# Side-chain replacements in a nanobody against the MPN domain of CA_C1241

The surface covered by this nanobody lay on the MPN domain of the UPF0758 protein CA_C1241 from Clostridium acetobutylicum. It took in both ends of the domain and nearby strands and loops, mixing hydrophobic side chains with charged ones.

Target sequence: KITSPKEAANLVMEQLRSFNKEHLYVIMLNTKNIVIKISDVSVGSLNSSIVHPREVYVEPILKHAASIILCHNHPSGDPKPSNEDLNITKRLYECSKFIGIELLDHIIIGDGIYISLKEEGLL

Starting nanobody: QVQLQESGGGLVQPGGSLRLSCAASGFTLSDYGLYWVRQAPEKGLEWVSTIIRYEGSRYYKDSVKGRFTVSRDNAKNTLYLQMNSLKPEDAAQYYCATNFIAYSGKDYRGQGTQVTVSS

Computed backbone of the complex, before any changes:
């Protein structure tokens, strides 16, 4: 059961922090905030031309997710959000309103540290 | 008990400046995000600016970029917003907010401080 940014980050930290390329995970949650599935939907640098909403939302739709949390790593170990991270998040947030699957957070994983865009007021 | 107290608002002419302060108690500013939001009459809350607690990167709503500067003083547990070149559309109740509660919880906000811009 995932109810906070810290719990979400802890779930994926050890996997994501070890990657040498950027990976985008989608954590799918039911109405009780229980994890349905975690999908790795992108490998390589994140940007709006590569990360399409359909790639993010197809499986959450099929699994009847109530909400999702996005997580990706920075191989540098520094979780500082880039402008592209913020732009992609804004786009996916707007899509979530039409699709009816809530985007709860976007968590950026560094080397043992994380930034939650929700916690920082950037989502 | 968590408390946020905003101050520094007032009446200013277009082009003028104000410096807002947000004093926090009941939690350590360096451990939690704290950011500025505002609300104009009969409108929803609008995010204005964030300074990342991790390393201090600053983020701004596009309409205030270049005019507003967010900063913090961890020793005083206080967040600041320097507002320059104020415009009538900046008039609003300004709040600092923190979201360290669970995803289904509510943001903590102070009482707010009013910024009025008129000629």

All structures and effects on binding were computed, so they are plausible estimates and not measurements. Numbering runs sequentially along each chain, without an antibody scheme. Every replacement was made in the binder, and each mutant was built on the best design so far and compared with it.

## Tyrosine 59 to arginine, alanine 102 to serine

Tyr59 in CDR2 hydrogen-bonded to the backbone of target Pro81 and rested against Pro81, Leu86 and Leu122. Ala102 in CDR3 touched target Thr3. Predicted affinity was far lower with these replacements. No reliable pose emerged, but arginine plausibly suited the hydrophobic patch poorly.

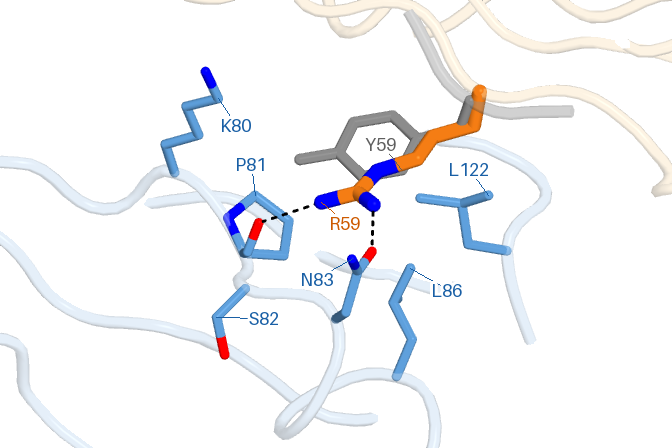
Tyrosine 59 to arginine, with the old side chain gray, the new one orange and target residues, including Pro81, Leu86 and Leu122, blue. Only one of the repeated predictions is pictured each time, with dashes for its possible hydrogen bonds; the text follows the consensus of the predictions, so the two can differ.

## Tyrosine 35 to asparagine, tyrosine 54 to methionine, tyrosine 103 to isoleucine

Tyr35 in CDR1 contacted target Glu120 and Gly121, and Tyr54 in CDR2 met target Pro79, Ile113 and Ile115. Tyr103 in CDR3 nestled among target Thr3, Ser4, Pro5, Ile69, Leu104, Asp105 and Lys118, hydrogen-bonding to Asp105 and, backbone to backbone, to Thr3. The calculation strongly disfavored this mutant. Its placement was uncertain, perhaps because so much aromatic surface was removed.

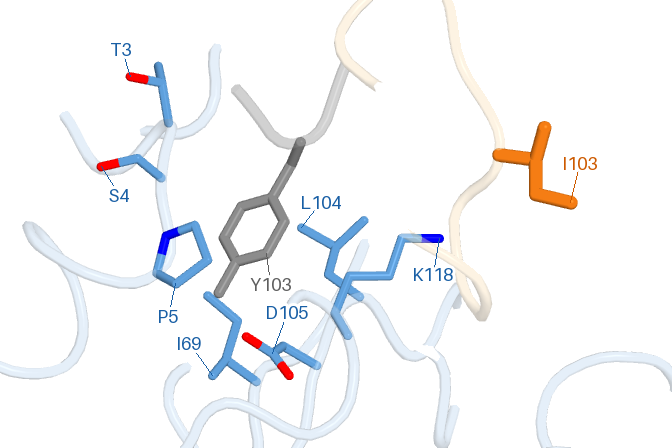
Tyrosine 103 to isoleucine, overlaid on the earlier pose near target Pro5, Ile69 and Leu104.

## Tyrosine 54 to isoleucine

This replacement removed the ring lying against target Pro79, Ile113 and Ile115. Predicted affinity was about the same, and tyrosine stayed. Isoleucine kept only the Ile115 contact, suggesting that the ring was dispensable.

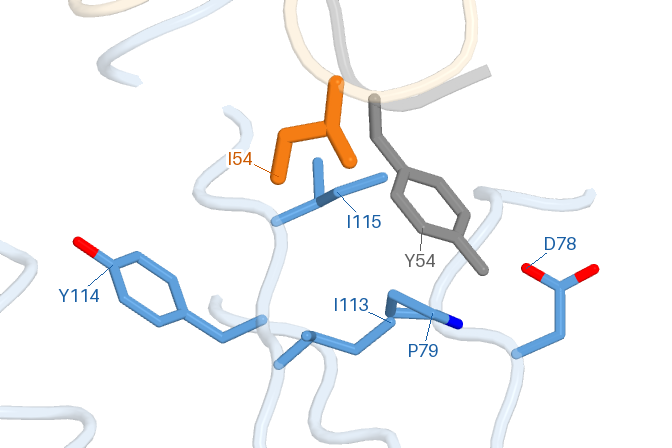
Tyrosine 54 to isoleucine beside target Pro79, Ile113 and Ile115.

## Tyrosine 35 to aspartate, alanine 102 to aspartate, tyrosine 103 to arginine

Tyr35 had touched target Glu120 and Gly121, while the two CDR3 residues met the target's N-terminal segment. The replacements were predicted to weaken binding greatly. No dependable structure resulted, though an acid near target Glu120 and a charge near target Ile69 could both have been costly.

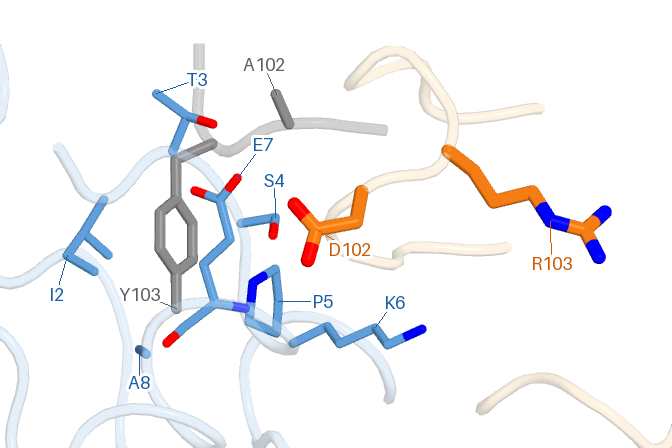
Tyrosine 103 to arginine and alanine 102 to aspartate, overlaid on the earlier pose near target Thr3, Ser4 and Pro5.

## Tyrosine 103 to phenylalanine

This replacement deleted only the hydroxyl of Tyr103, the hydrogen-bond partner of target Asp105. Expected affinity was essentially unchanged, and tyrosine was retained. Phenylalanine lost that bond and the contact with target Lys118 but kept the rest, implying that the ring mattered more than its hydroxyl.

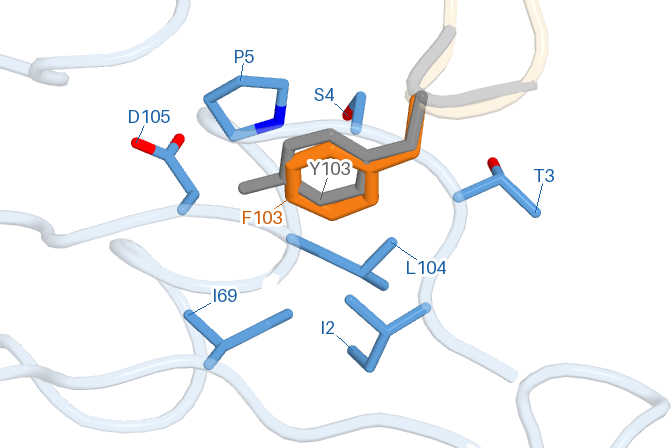
Tyrosine 103 to phenylalanine among target Pro5, Ile69, Leu104 and Asp105.

## Tyrosine 59 to leucine, alanine 102 to leucine, tyrosine 103 to histidine

Tyr59 had covered the patch at target Pro81, Ala102 had touched target Thr3, and Tyr103 had reached target Ile69 and Leu104. Predicted affinity fell sharply. The complex could not be modelled with confidence, possibly because both tyrosine sites were disturbed together.

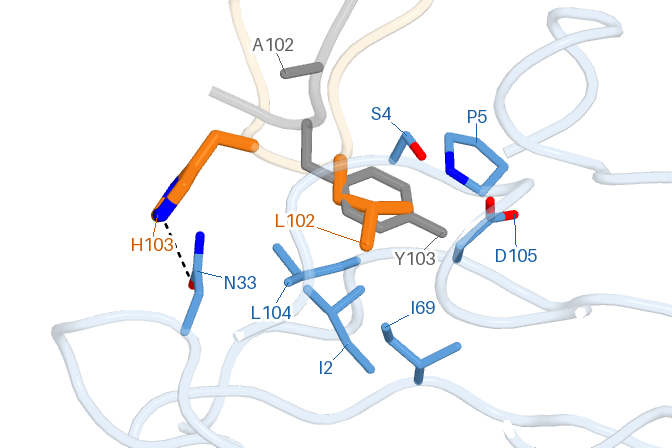
Tyrosine 103 to histidine and alanine 102 to leucine near target Pro5, Ile69 and Leu104.

## Asparagine 99 to tryptophan, tyrosine 103 to valine

Asn99 in CDR3 only grazed target Lys118 and Glu119, whereas Tyr103 filled the site around target Leu104. This pair was expected to reduce affinity. Trp99 lay against target Pro5, Lys118 and Glu119, but Val103 made no lasting contact, and binder Ile52 left target Ile115. The new packing apparently fell short of repaying those losses.

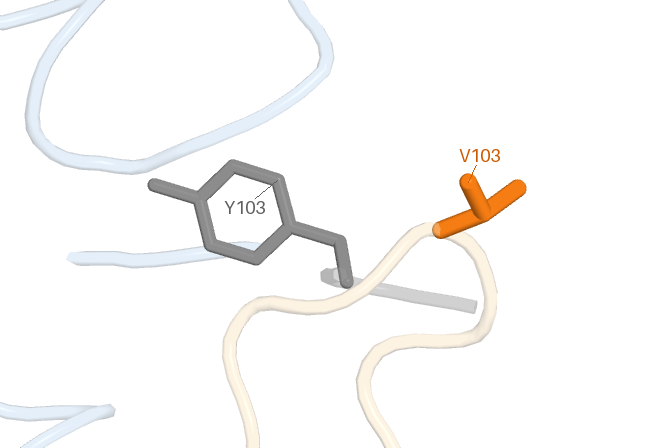
Tyrosine 103 to valine, with the old binder overlaid on the new pose and no target residue near enough to draw.

## Tyrosine 35 to histidine, arginine 53 to tyrosine, tyrosine 103 to valine

Arg53 in CDR2 formed salt bridges with target Glu119 and Glu120, while Tyr35 adjoined target Gly121 and Tyr103 target Leu104. The mutant was disfavored by the calculation. In a shifted pose, His35 and the backbone of Tyr53 hydrogen-bonded to target Glu120, and binder Tyr54 gained bonds to target Asp78 and Glu120. However, the salt bridges vanished, Val103 was disengaged, and binder Trp47 and Thr50 lost target Leu122 and Glu120, respectively. These losses probably outweighed the new bonds.

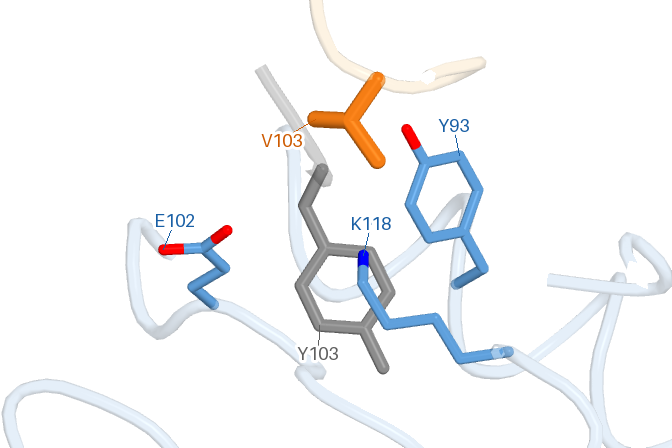
Tyrosine 103 to valine near target Tyr93, Glu102 and Lys118, with the old binder overlaid on the new pose.

## Tyrosine 59 to aspartate, tyrosine 103 to isoleucine

These tyrosines occupied separate patches, around target Leu86 and Leu104. Replacing both was predicted to weaken binding severely. No trustworthy pose was found, but aspartate is a poor partner for leucines, and isoleucine cannot reproduce a flat ring.

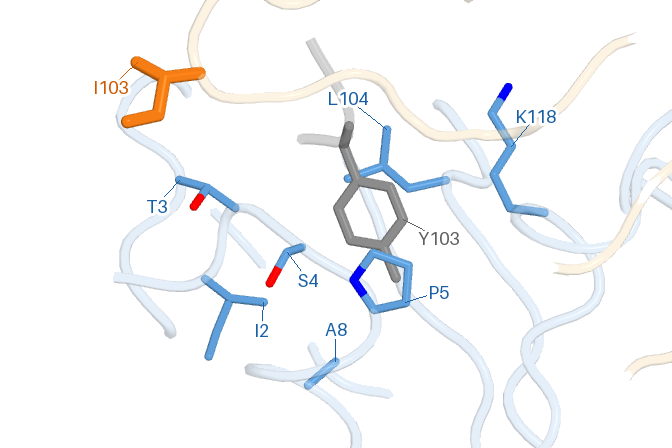
Tyrosine 103 to isoleucine, overlaid on the earlier pose near target Thr3, Pro5 and Leu104.

## Arginine 53 to glutamine, tyrosine 54 to valine, tyrosine 59 to phenylalanine

In CDR2, Arg53 had paired with the target glutamates, Tyr54 had touched target Ile115, and Tyr59 had bonded to target Pro81. Predicted affinity was lower. With the pose unresolved, the missing charge at 53 and hydroxyl at 59 were only possible causes.

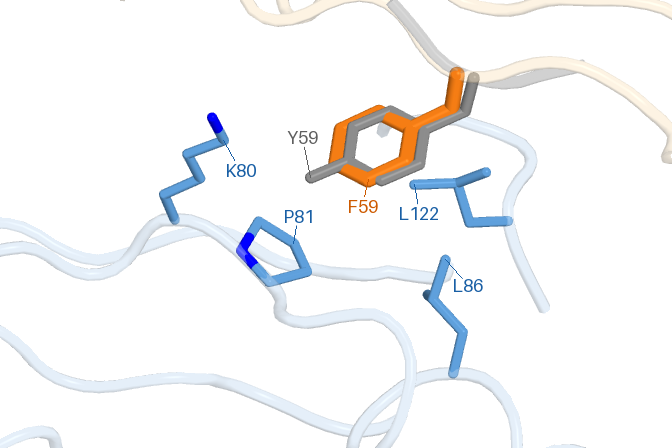
Tyrosine 59 to phenylalanine beside target Pro81, Leu86 and Leu122.

## Isoleucine 51 to glycine, alanine 102 to leucine

Ile51 in CDR2 brushed target Glu120, and Ala102 sat against target Thr3. The calculation heavily disfavored the pair and gave no credible pose. Glycine may have loosened the base of CDR2, or leucine may have fitted poorly.

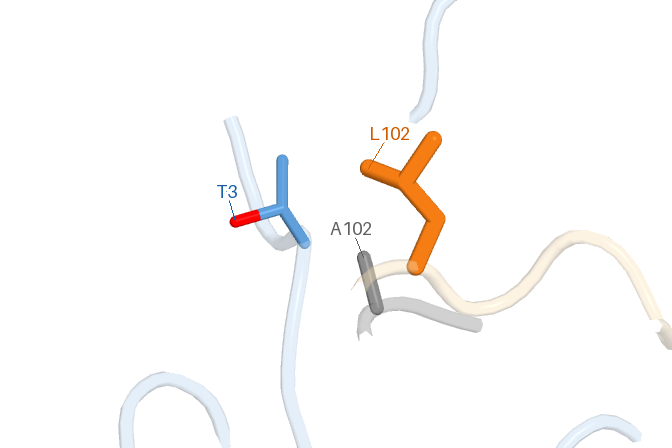
Alanine 102 to leucine next to target Thr3.

## Alanine 102 to histidine, tyrosine 103 to threonine

Both original residues touched target Thr3, with Tyr103 extending to target Leu104 and Asp105. The replacements were expected to reduce affinity. His102 spread over target Thr3, Ser4, Pro5 and Ile69, while Thr103 reached only target Thr3. A neighboring ring seemed to be an incomplete substitute for the tyrosine.

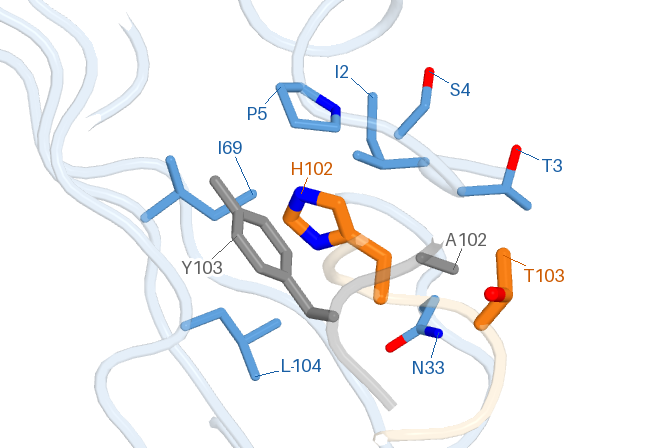
Tyrosine 103 to threonine and alanine 102 to histidine near target Thr3, Pro5 and Ile69, with the old binder overlaid on the new pose.

## Tyrosine 54 to arginine, glutamate 55 to arginine, asparagine 99 to aspartate

Tyr54 lay on target Ile113 and Ile115, its CDR2 neighbor Glu55 skimmed target Lys80, and Asn99 was close to target Glu119. Predicted affinity was much lower. The binding geometry remained unclear, but arginine beside isoleucines and aspartate beside a glutamate were plausible mismatches.

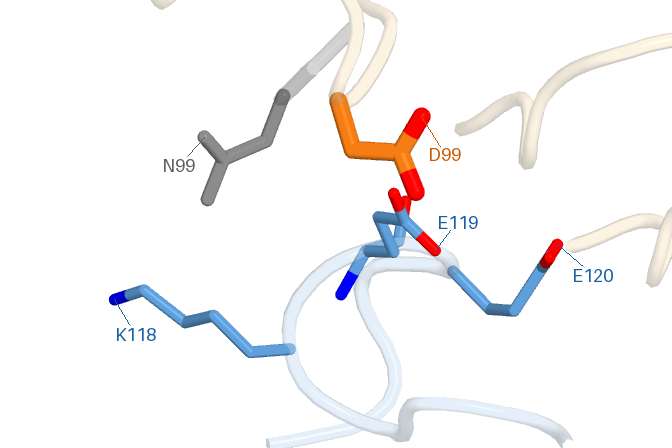
Asparagine 99 to aspartate, overlaid on the earlier pose near target Lys118, Glu119 and Glu120.

## Glutamate 55 to glycine, isoleucine 101 to glutamate

Glu55 had only marginal contact with target Lys80, and Ile101 in CDR3 had no stable target partner. Predicted affinity was higher, and both replacements were carried forward. Neither new residue held a target contact, but binder Ile52 gained target Lys80, and Arg53 bonded to the backbone of target Tyr114. Tyr103 gained target Ile2 while losing Lys118 and the backbone bond to Thr3. The benefit was probably indirect, through resettling of the loops.

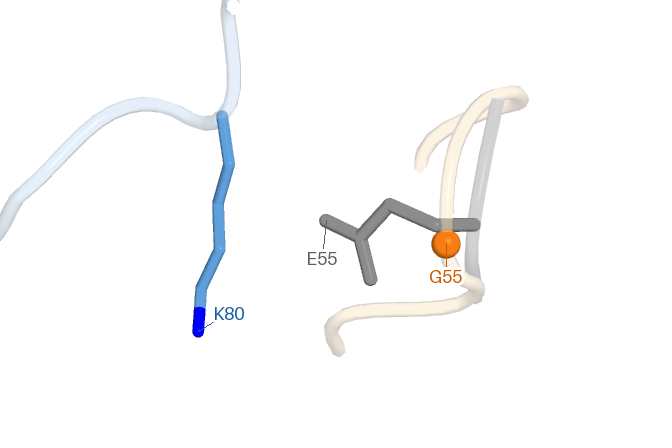
Glutamate 55 to glycine near target Lys80.

## Tyrosine 54 to isoleucine, alongside Gly55 and Glu101

In the best design so far, Tyr54 contacted target Ile113, Tyr114 and Ile115. The replacement was predicted to strengthen binding and was kept. Ile54 touched target Ile113 as well as Ile115, unlike in the earlier, neutral attempt. The adjacent glycine may have let it settle better on this hydrophobic pair.

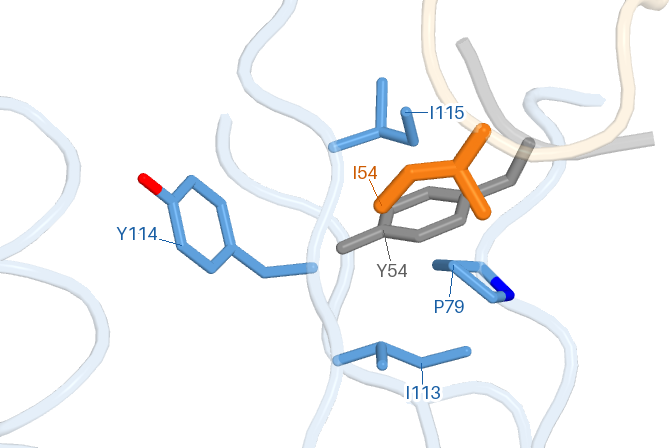
Tyrosine 54 to isoleucine beside target Ile113, Tyr114 and Ile115.

## Leucine 34 to methionine, phenylalanine 100 to methionine, aspartate 107 to glutamate

Leu34 in CDR1 and Phe100 and Asp107 in CDR3 all lacked persistent target contacts. The calculation favored this mutant, and it became the best design so far. Met34 just reached target Glu120, and the other two stayed out of contact, while binder Asn99 and Ala102 gained packing against target Glu119. CDR3 may have adjusted, but the contacts did not reveal which replacement was responsible.

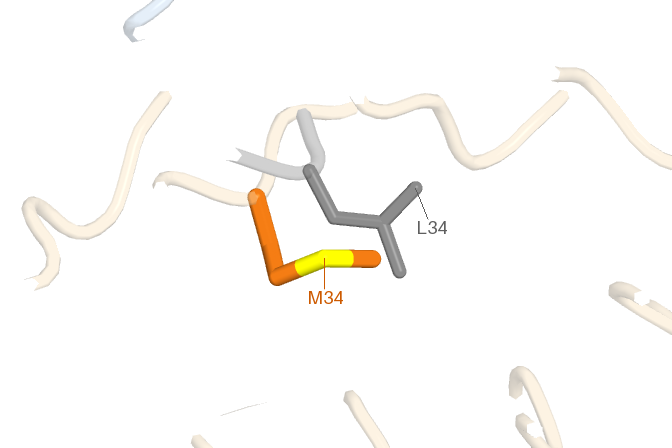
Leucine 34 to methionine, with no target residue near enough to draw.

## The resulting design and the target's preferences

The best design overall combined leucine 34 to methionine, tyrosine 54 to isoleucine, glutamate 55 to glycine, phenylalanine 100 to methionine, isoleucine 101 to glutamate and aspartate 107 to glutamate. Its predicted affinity was far higher than the starting nanobody's, and its interface was confidently modelled.

Final sequence: QVQLQESGGGLVQPGGSLRLSCAASGFTLSDYGMYWVRQAPEKGLEWVSTIIRIGGSRYYKDSVKGRFTVSRDNAKNTLYLQMNSLKPEDAAQYYCATNMEAYSGKEYRGQGTQVTVSS

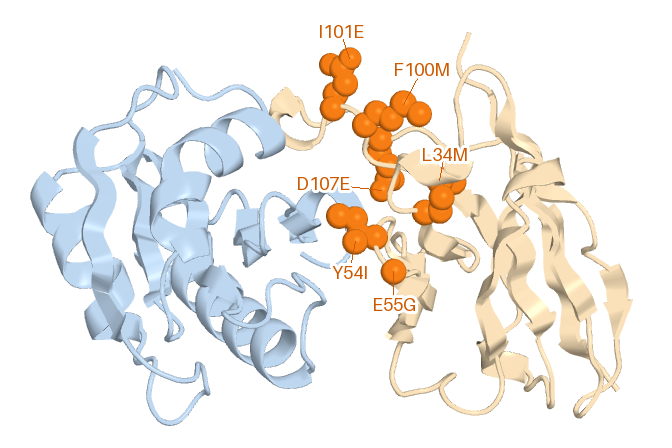
The whole final complex, with the target pale blue, the binder pale orange and the replaced side chains as orange spheres.

The predictions favored an aromatic ring at binder position 103, either tyrosine or phenylalanine, against target Pro5, Ile69 and Leu104. They also favored keeping Tyr59 on target Pro81, Leu86 and Leu122, although it was never replaced alone. At position 54, isoleucine suited target Ile113 and Ile115 once Gly55 and Glu101 were present.

Binder Tyr35, Trp47, Thr50 and Ile52 covered target Glu120 through Leu122, while Asn99 and the small Ala102 met target Lys118 and Glu119. Arg53 ended up bonded to the backbone of target Tyr114, without its initial salt bridges.

The calculation disfavored every combination that put a smaller or charged residue at position 103, replaced Tyr59, or brought an aspartate near the target's Glu119 and Glu120. It favored preserving the aromatic contacts while adjusting the loop residues around them.